The starting design is a nanobody (VHH) that sits against a largely helical patch of its target, a putative lactoylglutathione lyase of the glyoxalase/bleomycin resistance protein/dioxygenase superfamily from Deinococcaceae. All structures and binding outcomes here are computed, not measured.

Target: MLRALETCLYADDLALAEPFYTEVLGLTLHSKVAGRHLFYQLEGSMLLIFSPAGLAQTNGVPSHSGKAGGHACLAIARDQTDGWEARLISHGLEVTRYAWGDRGESLYFHDPAGNVLELAPPSIWGILDA

Starting nanobody: EVQLVESGGGLVQPGGSLRLSCAASDYSSSFNVMGWYRQAPGKGREFVAAISSSGGTDYADSVKGRFTISRDNSKNTVYLQMNSLRAEDTAVYYCAAYSYRRGGKRYWGQGTQVTVSS

A model of the two together, with the target as the first chain:
Amino acid sequence: MLRALETCLYADDLALAEPFYTEVLGLTLHSKVAGRHLFYQLEGSMLLIFSPAGLAQTNGVPSHSGKAGGHACLAIARDQTDGWEARLISHGLEVTRYAWGDRGESLYFHDPAGNVLELAPPSIWGILDA
Amino acid sequence: EVQLVESGGGLVQPGGSLRLSCAASDYSSSFNVMGWYRQAPGKGREFVAAISSSGGTDYADSVKGRFTISRDNSKNTVYLQMNSLRAEDTAVYYCAAYSYRRGGKRYWGQGTQVTVSS
């Protein structure tokens, strides 16, 4: 059975992306290559932030690139929604909060590159939090 | 309206040092990120160093160990101490500041020339 291992987002300026993902979202940086990528360790998966300019040089694997306006959702516990909203707002982010009936709520905001980020409990999809 | 003003550029011999400063004019709170970029003749603008409001720093590989970025949040000022300068560091150096507010906003300074020549 397949499951998602990597999620890729693109950012033209990794110097702006790094403090956002590391300091505002509190993600654990796994590794980075200046000008090319930031790789973050998630629970059971990876979040990969690439610079499109840094990817222009081939290293023997197929190259890829994304357009502005990528999207990813990171899972949170259902009772953490208020705390995350307050944290994001305290850093100056504009946050949209959306209710999925009684399944939970999503928080939407943008990273410095214009990607749309979402924090949401797995219950919005009927997934039990392990 | 935010204005970023760089100072401290000049002519210096290889191995020498310079300290760049950049002050923001009308902003009373800290920017989320402040930093330095540079553009050499015939090249694109490239990242040099950045510092977050909490003090986290990042450097281009070409300047690690030689350049140090710092900031004074009470003055909305960012500094770049450049040691062991090389001819390839010759460029116009631009201050940049970024705020997450209102969907993200980046500001640029006018640039200051750094020339490393014997």
């Amino acid at each position: 059975m397949l499951r998602a291992l990597e999620t890729c987002l693109y950012a033209d300026d990794l110097a702006l992306a790094e403090p956002f993902y590391t300091e505002v979202l509190g993600l654990t940086l796994h590794s980075k290559v200046a000008g090319r990528h930031l790789f973050y360790q998630l629970e059971g998966s990876m979040l990969l932030i690439f610079s499109p300019a840094g990817l222009a040089q081939t290293n023997g694997v197929p190259s890829h690139s994304g357009k502005a306006g990528g999207h990813a959702c990171l899972a949170i516990a259902r009772d953490q929604t208020d705390g995350w909203e307050a944290r994001l707002i305290s850093h100056g982010l504009e946050v949209t909060r959306y209710a999925w009936g009684d399944r939970g709520e999503s928080l939407y905001f943008h990273d410095p590159a214009g990607n749309v980020l979402e924090l949401a409990p797995p219950s919005i999809w009927g997934i039990l939090d392990a | 309206e935010v204005q970023l003003v760089e100072s401290g550029g000049g002519l210096v011999q290889p191995g020498g040092s310079l300290r760049l400063s950049c002050a923001a004019s009308d902003y009373s709170s800290s920017f989320n990120v402040m930093g330095w970029y540079r553009q050499a003749p015939g090249k694109g603008r490239e990242f040099v160093a950045a510092i977050s409001s909490s003090g986290g720093t990042d450097y281009a590989d070409s300047v690690k160990g030689r350049f140090t970025i710092s900031r004074d949040n009470s003055k909305n000022t960012v500094y770049l101490q450049m040691n062991s300068l090389r001819a390839e560091d010759t460029a116009v150096y631009y201050c940049a500041a970024y705020s997450y507010r209102r969907g993200g906003k980046r500001y640029w300074g006018q640039g200051t020339q750094v020339t490393v020549s014997s």

Numbering runs sequentially along each chain, not by an antibody scheme. The nanobody's CDR1 and CDR2 face the target's helical residues A15 to V24, while CDR3 reaches from there to the loops around G92 and P112. In the framework, Y37 hydrogen-bonds to target D13 and F47 rests on target A15. Each mutant is made from, and compared with, the working design, the best one up to that point. Mutations always refer to the nanobody.

## Mutant 1

What does S52I/S54V do in CDR2?

Prediction: Binding is greatly impaired, and the model finds no reliable pose. Both serines hydrogen-bond to target E23. Their hydrophobic replacements cannot, which probably leaves the carboxylate short of partners.

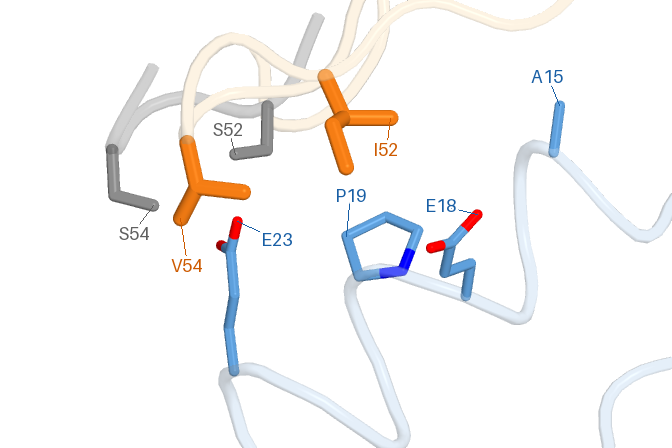
S52I/S54V near target A15, E18, P19 and E23, with old side chains gray, new ones orange and target residues blue. Only one of the repeated predictions is pictured each time, with dashes for its possible hydrogen bonds; only those that persist from model to model count as bonds in the text.

## Mutant 2

How does G56P/Y98V fare?

Prediction: The modelled interface deteriorates sharply. In CDR2, proline meets target E23, which glycine only grazed. In CDR3, Y98 spans target L16 and P112, but valine reaches only L16. Nanobody Y100 and R101 gain hydrogen bonds, though Y100 leaves target H91. The lost ring or the rigid proline could be responsible.

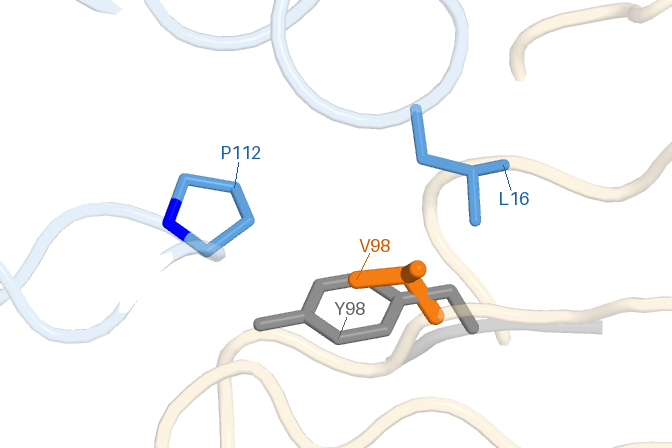
Y98V with target L16 and P112.

## Mutant 3

What follows from Y98R/R106H in CDR3?

Prediction: This mutant is far less likely to bind, by the model, and cannot be placed with confidence. Arginine puts a charge where Y98 covered nonpolar target L16 and P112. Histidine, shorter and mostly neutral, is a poor substitute in R106's salt bridge to target D13.

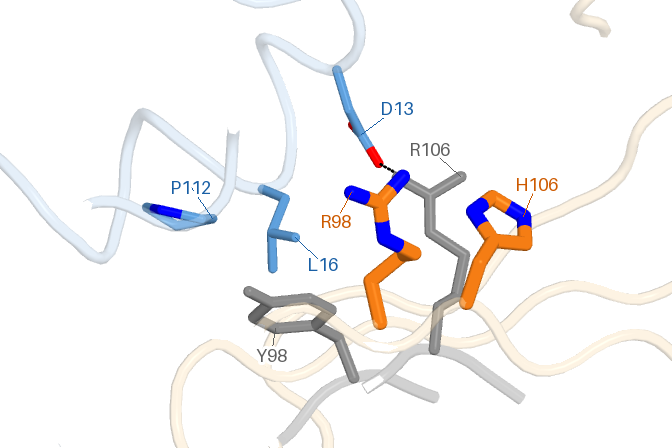
Y98R/R106H with target D13, L16 and P112.

## Mutant 4

What about R106V alone?

Prediction: It is predicted to bind worse. Valine loses the salt bridge to target D13 and only brushes L16, which arginine lay against. A new backbone hydrogen bond between nanobody R101 and target G92 apparently does not compensate.

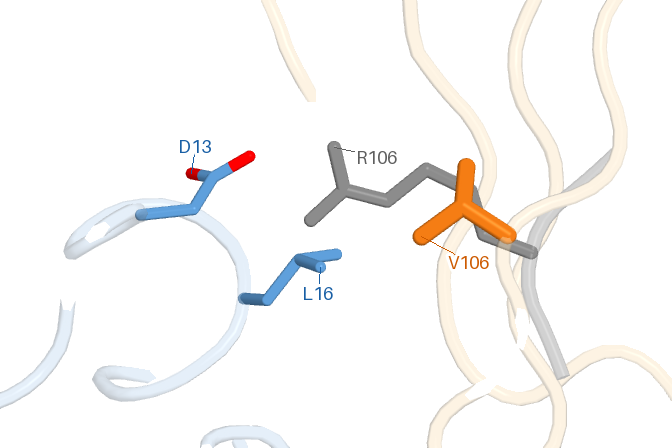
R106V with target D13 and L16.

## Mutant 5

How does the polar R106N compare?

Prediction: The modelled interface deteriorates. Asparagine also loses the bridge to target D13 and scarcely reaches L16, suggesting that this position needs length and positive charge, not just polarity.

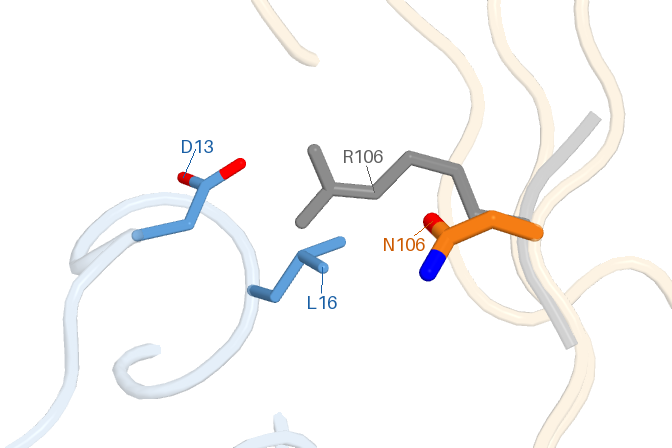
R106N with target D13 and L16.

## Mutant 6

What happens with G56L?

Prediction: The modelled interface improves, and this becomes the working design. Where glycine only grazed target E23, leucine lies across E18, P19, T22 and E23. Covering their nonpolar carbons probably outweighs nanobody R106's lost contact with target L16.

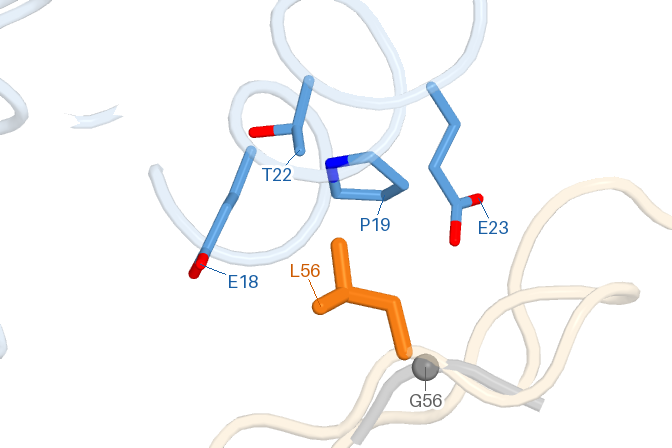
G56L with target E18, P19, T22 and E23.

## Mutant 7

What is the effect of S52E/L56F?

Prediction: The mutant binds far worse in the model, with no dependable pose. S52 touches target P19 and hydrogen-bonds to E23, so glutamate would put like charges together. Phenylalanine may also fit the helix less well than leucine.

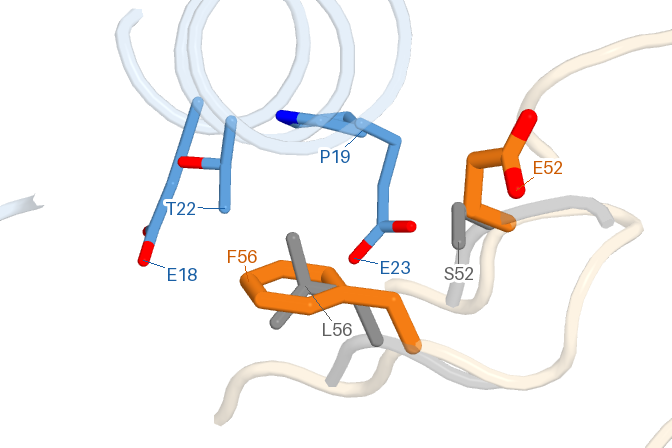
S52E/L56F with target E18, P19, T22 and E23.

## Mutant 8

How does D58F in CDR2 turn out?

Prediction: It is less likely to bind, by the model. D58 forms a salt bridge with target K32 but sits near the like-charged E18. Phenylalanine trades both for contact with E18 and P19. Nanobody Y98 and R106 gain contacts, but S52 leaves target P19, and L56 leaves E18 and P19. The ring may be crowding out its neighbours.

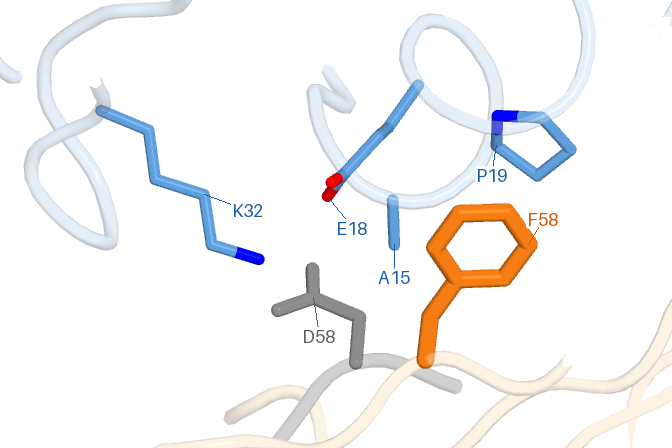
D58F with target A15, E18, P19 and K32.

## Mutant 9

What does L56K/Y98N bring?

Prediction: Modelled binding is severely impaired. Lysine keeps only target E23 from leucine's footprint, and asparagine keeps L16 but loses P112. Nanobody Y100 and R101 shift much as in mutant 2. Lost nonpolar coverage at either mutated site could explain the result.

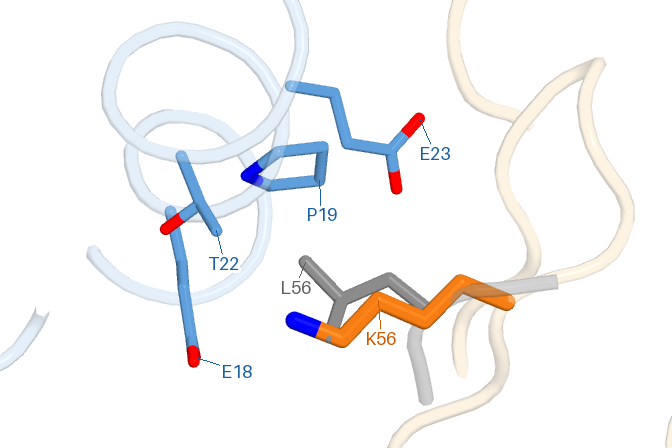
L56K with target E18, P19, T22 and E23.

## Mutant 10

What comes of G55R in CDR2?

Prediction: Binding is about the same, and the working design keeps G55. Neither glycine nor arginine makes lasting contact with the target, so the added charge seems to have no partner.

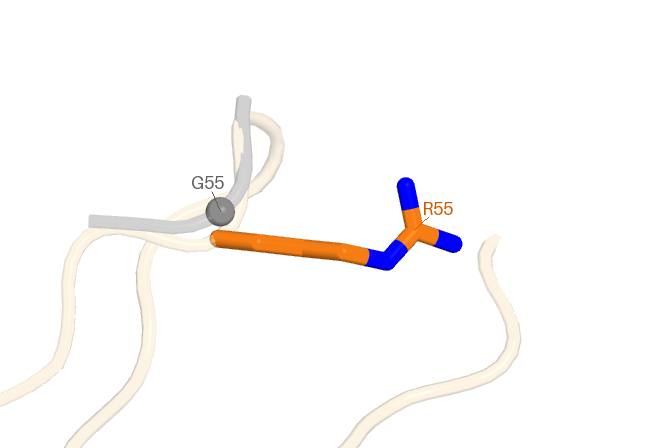
G55R, with no target residue close enough to draw.

## Mutant 11

How does R101S/G104T in CDR3 perform?

Prediction: It is predicted to bind better, and both mutations join the working design. Serine, like arginine, only skims target G92, while threonine reaches A113, where glycine had no steady contact. Nanobody Y100 gains contact with target P112 and a hydrogen bond to the F20 backbone. R106 regains target L16, although L56 loses T22. CDR3 may be seated better, but neither mutation can be credited alone.

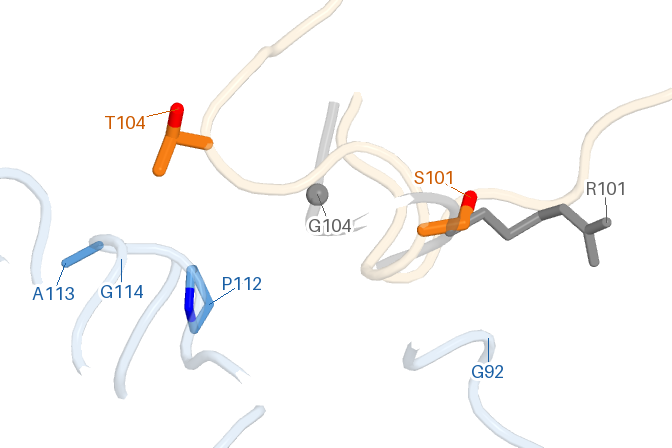
R101S/G104T with target G92, P112, A113 and G114, the earlier nanobody overlaid on the new pose.

## Mutant 12

Where does S52P/T104S lead?

Prediction: The modelled interface deteriorates greatly. Serine at 104 still touches target A113. Proline at 52 keeps P19 but loses the hydrogen bond to E23, while nanobody V33 and L56 lose helix contacts. Disruption of CDR2 seems the likelier cause.

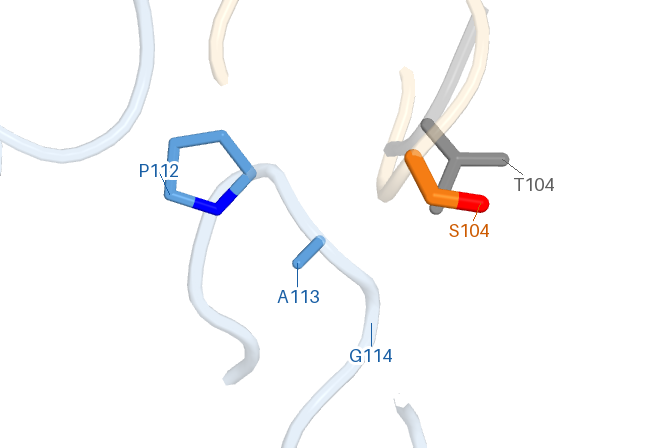
T104S with target P112, A113 and G114.

## Mutant 13

What results from S54R/D58S?

Prediction: The pair is predicted to improve binding and is carried forward. Arginine rests against target E23 in place of serine's hydrogen bond. Serine at 58 only grazes A15, E18 and K32, giving up both the K32 salt bridge and the repulsion from E18. Nanobody L56 exchanges target P19 for T22. A more positive CDR2 plausibly suits this acidic helix, though the two mutations' effects cannot be separated.

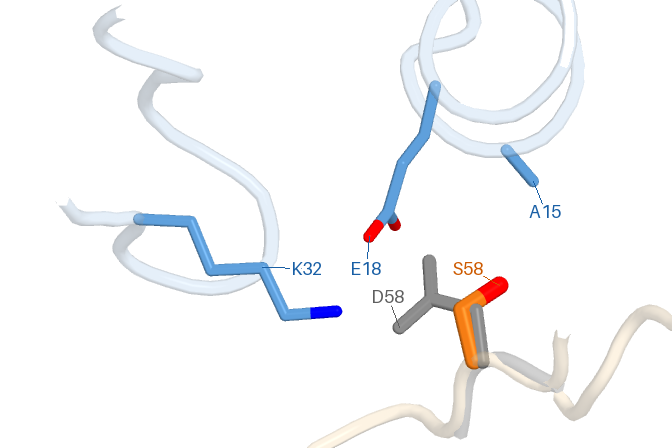
D58S with target A15, E18 and K32.

## Mutant 14

What does V33I do in CDR1?

Prediction: The modelled interface is essentially unchanged, so V33 stays. Both side chains touch target L16 and P19, and the extra carbon reaches no new residue.

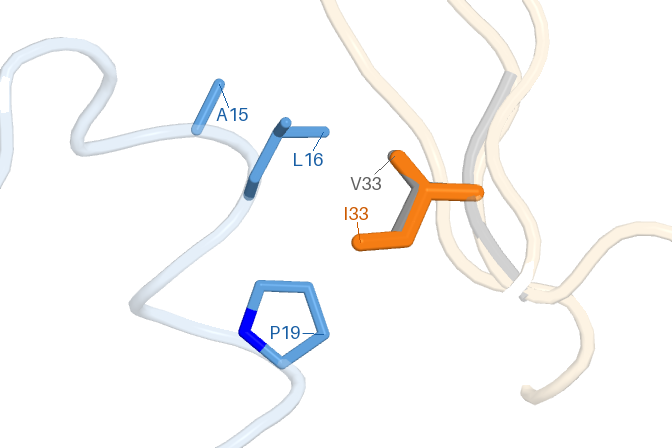
V33I with target A15, L16 and P19.

## Mutant 15

How does L56F/Y100K come out?

Prediction: It is far less likely to bind, by the model, and has no trustworthy pose. Nanobody Y100 nestles among target F20, V24, H91, L93 and P112, a mostly nonpolar site that seems ill suited to lysine. Replacing L56 against target E18, T22 and E23 may also contribute.

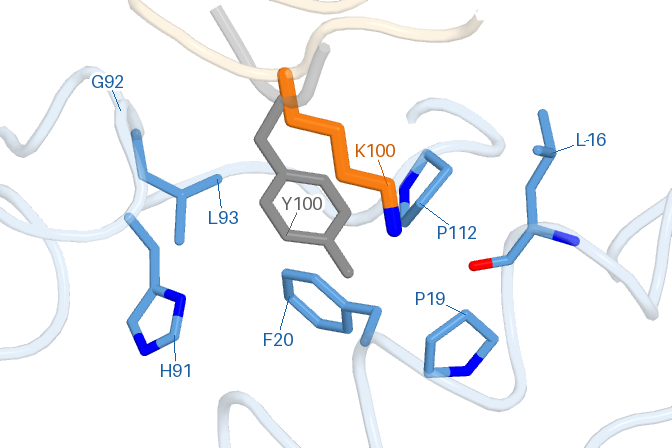
Y100K, overlaid on the earlier design's pose, with target residues including F20, H91, L93 and P112.

## Mutant 16

And Y100T by itself?

Prediction: Binding is heavily impaired, and the model again settles on no convincing pose. Threonine is probably too short to fill the site or reproduce tyrosine's hydrogen bond to the target F20 backbone. Changing this position alone is enough to unsettle the complex.

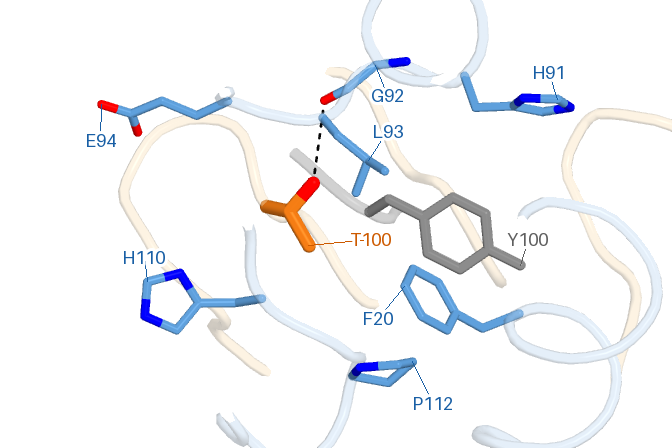
Y100T with target residues including F20, H91, L93 and P112.

## The final design

The best design overall is mutant 13, which carries S54R/G56L/D58S/R101S/G104T. It is predicted to bind far better than the start, and its interface is modelled with confidence.

Final nanobody: EVQLVESGGGLVQPGGSLRLSCAASDYSSSFNVMGWYRQAPGKGREFVAAISSRGLTSYADSVKGRFTISRDNSKNTVYLQMNSLRAEDTAVYYCAAYSYSRGTKRYWGQGTQVTVSS

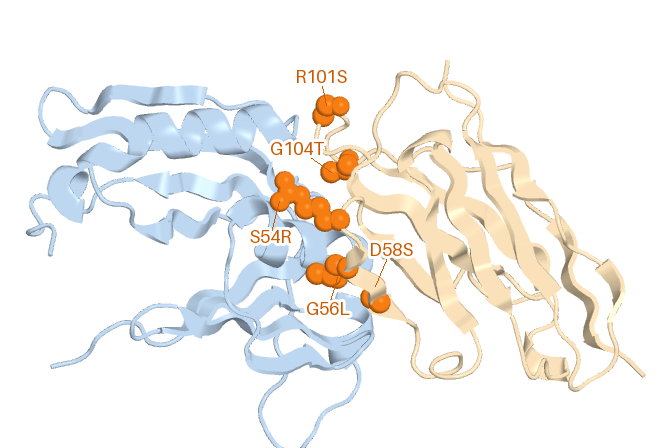
The final complex, with the target pale blue, the nanobody pale orange and side chains that differ from the start as orange spheres.

## What this target wants

In CDR3, the predictions favor tyrosine at 100 to fill the site around target F20, and arginine at 106 to pair with D13. They also favor keeping Y98 across target L16 and P112, although it was only changed alongside other residues. S101 and T104 are favored as a pair, lying against target G92 and A113 in the final model.

In CDR2, they favor leucine at 56 along the target helix, a small hydrogen-bond donor at 52 for E23, and R54 together with S58. Valine or isoleucine serves at 33 in CDR1. Framework Y37 and F47 support the interface but are untested.

The predictions disfavor shortening nanobody residues 100 or 106 and placing a bulky ring at 58. On the evidence of paired mutations, they also argue against losing the hydroxyl at 52 or the ring at 98.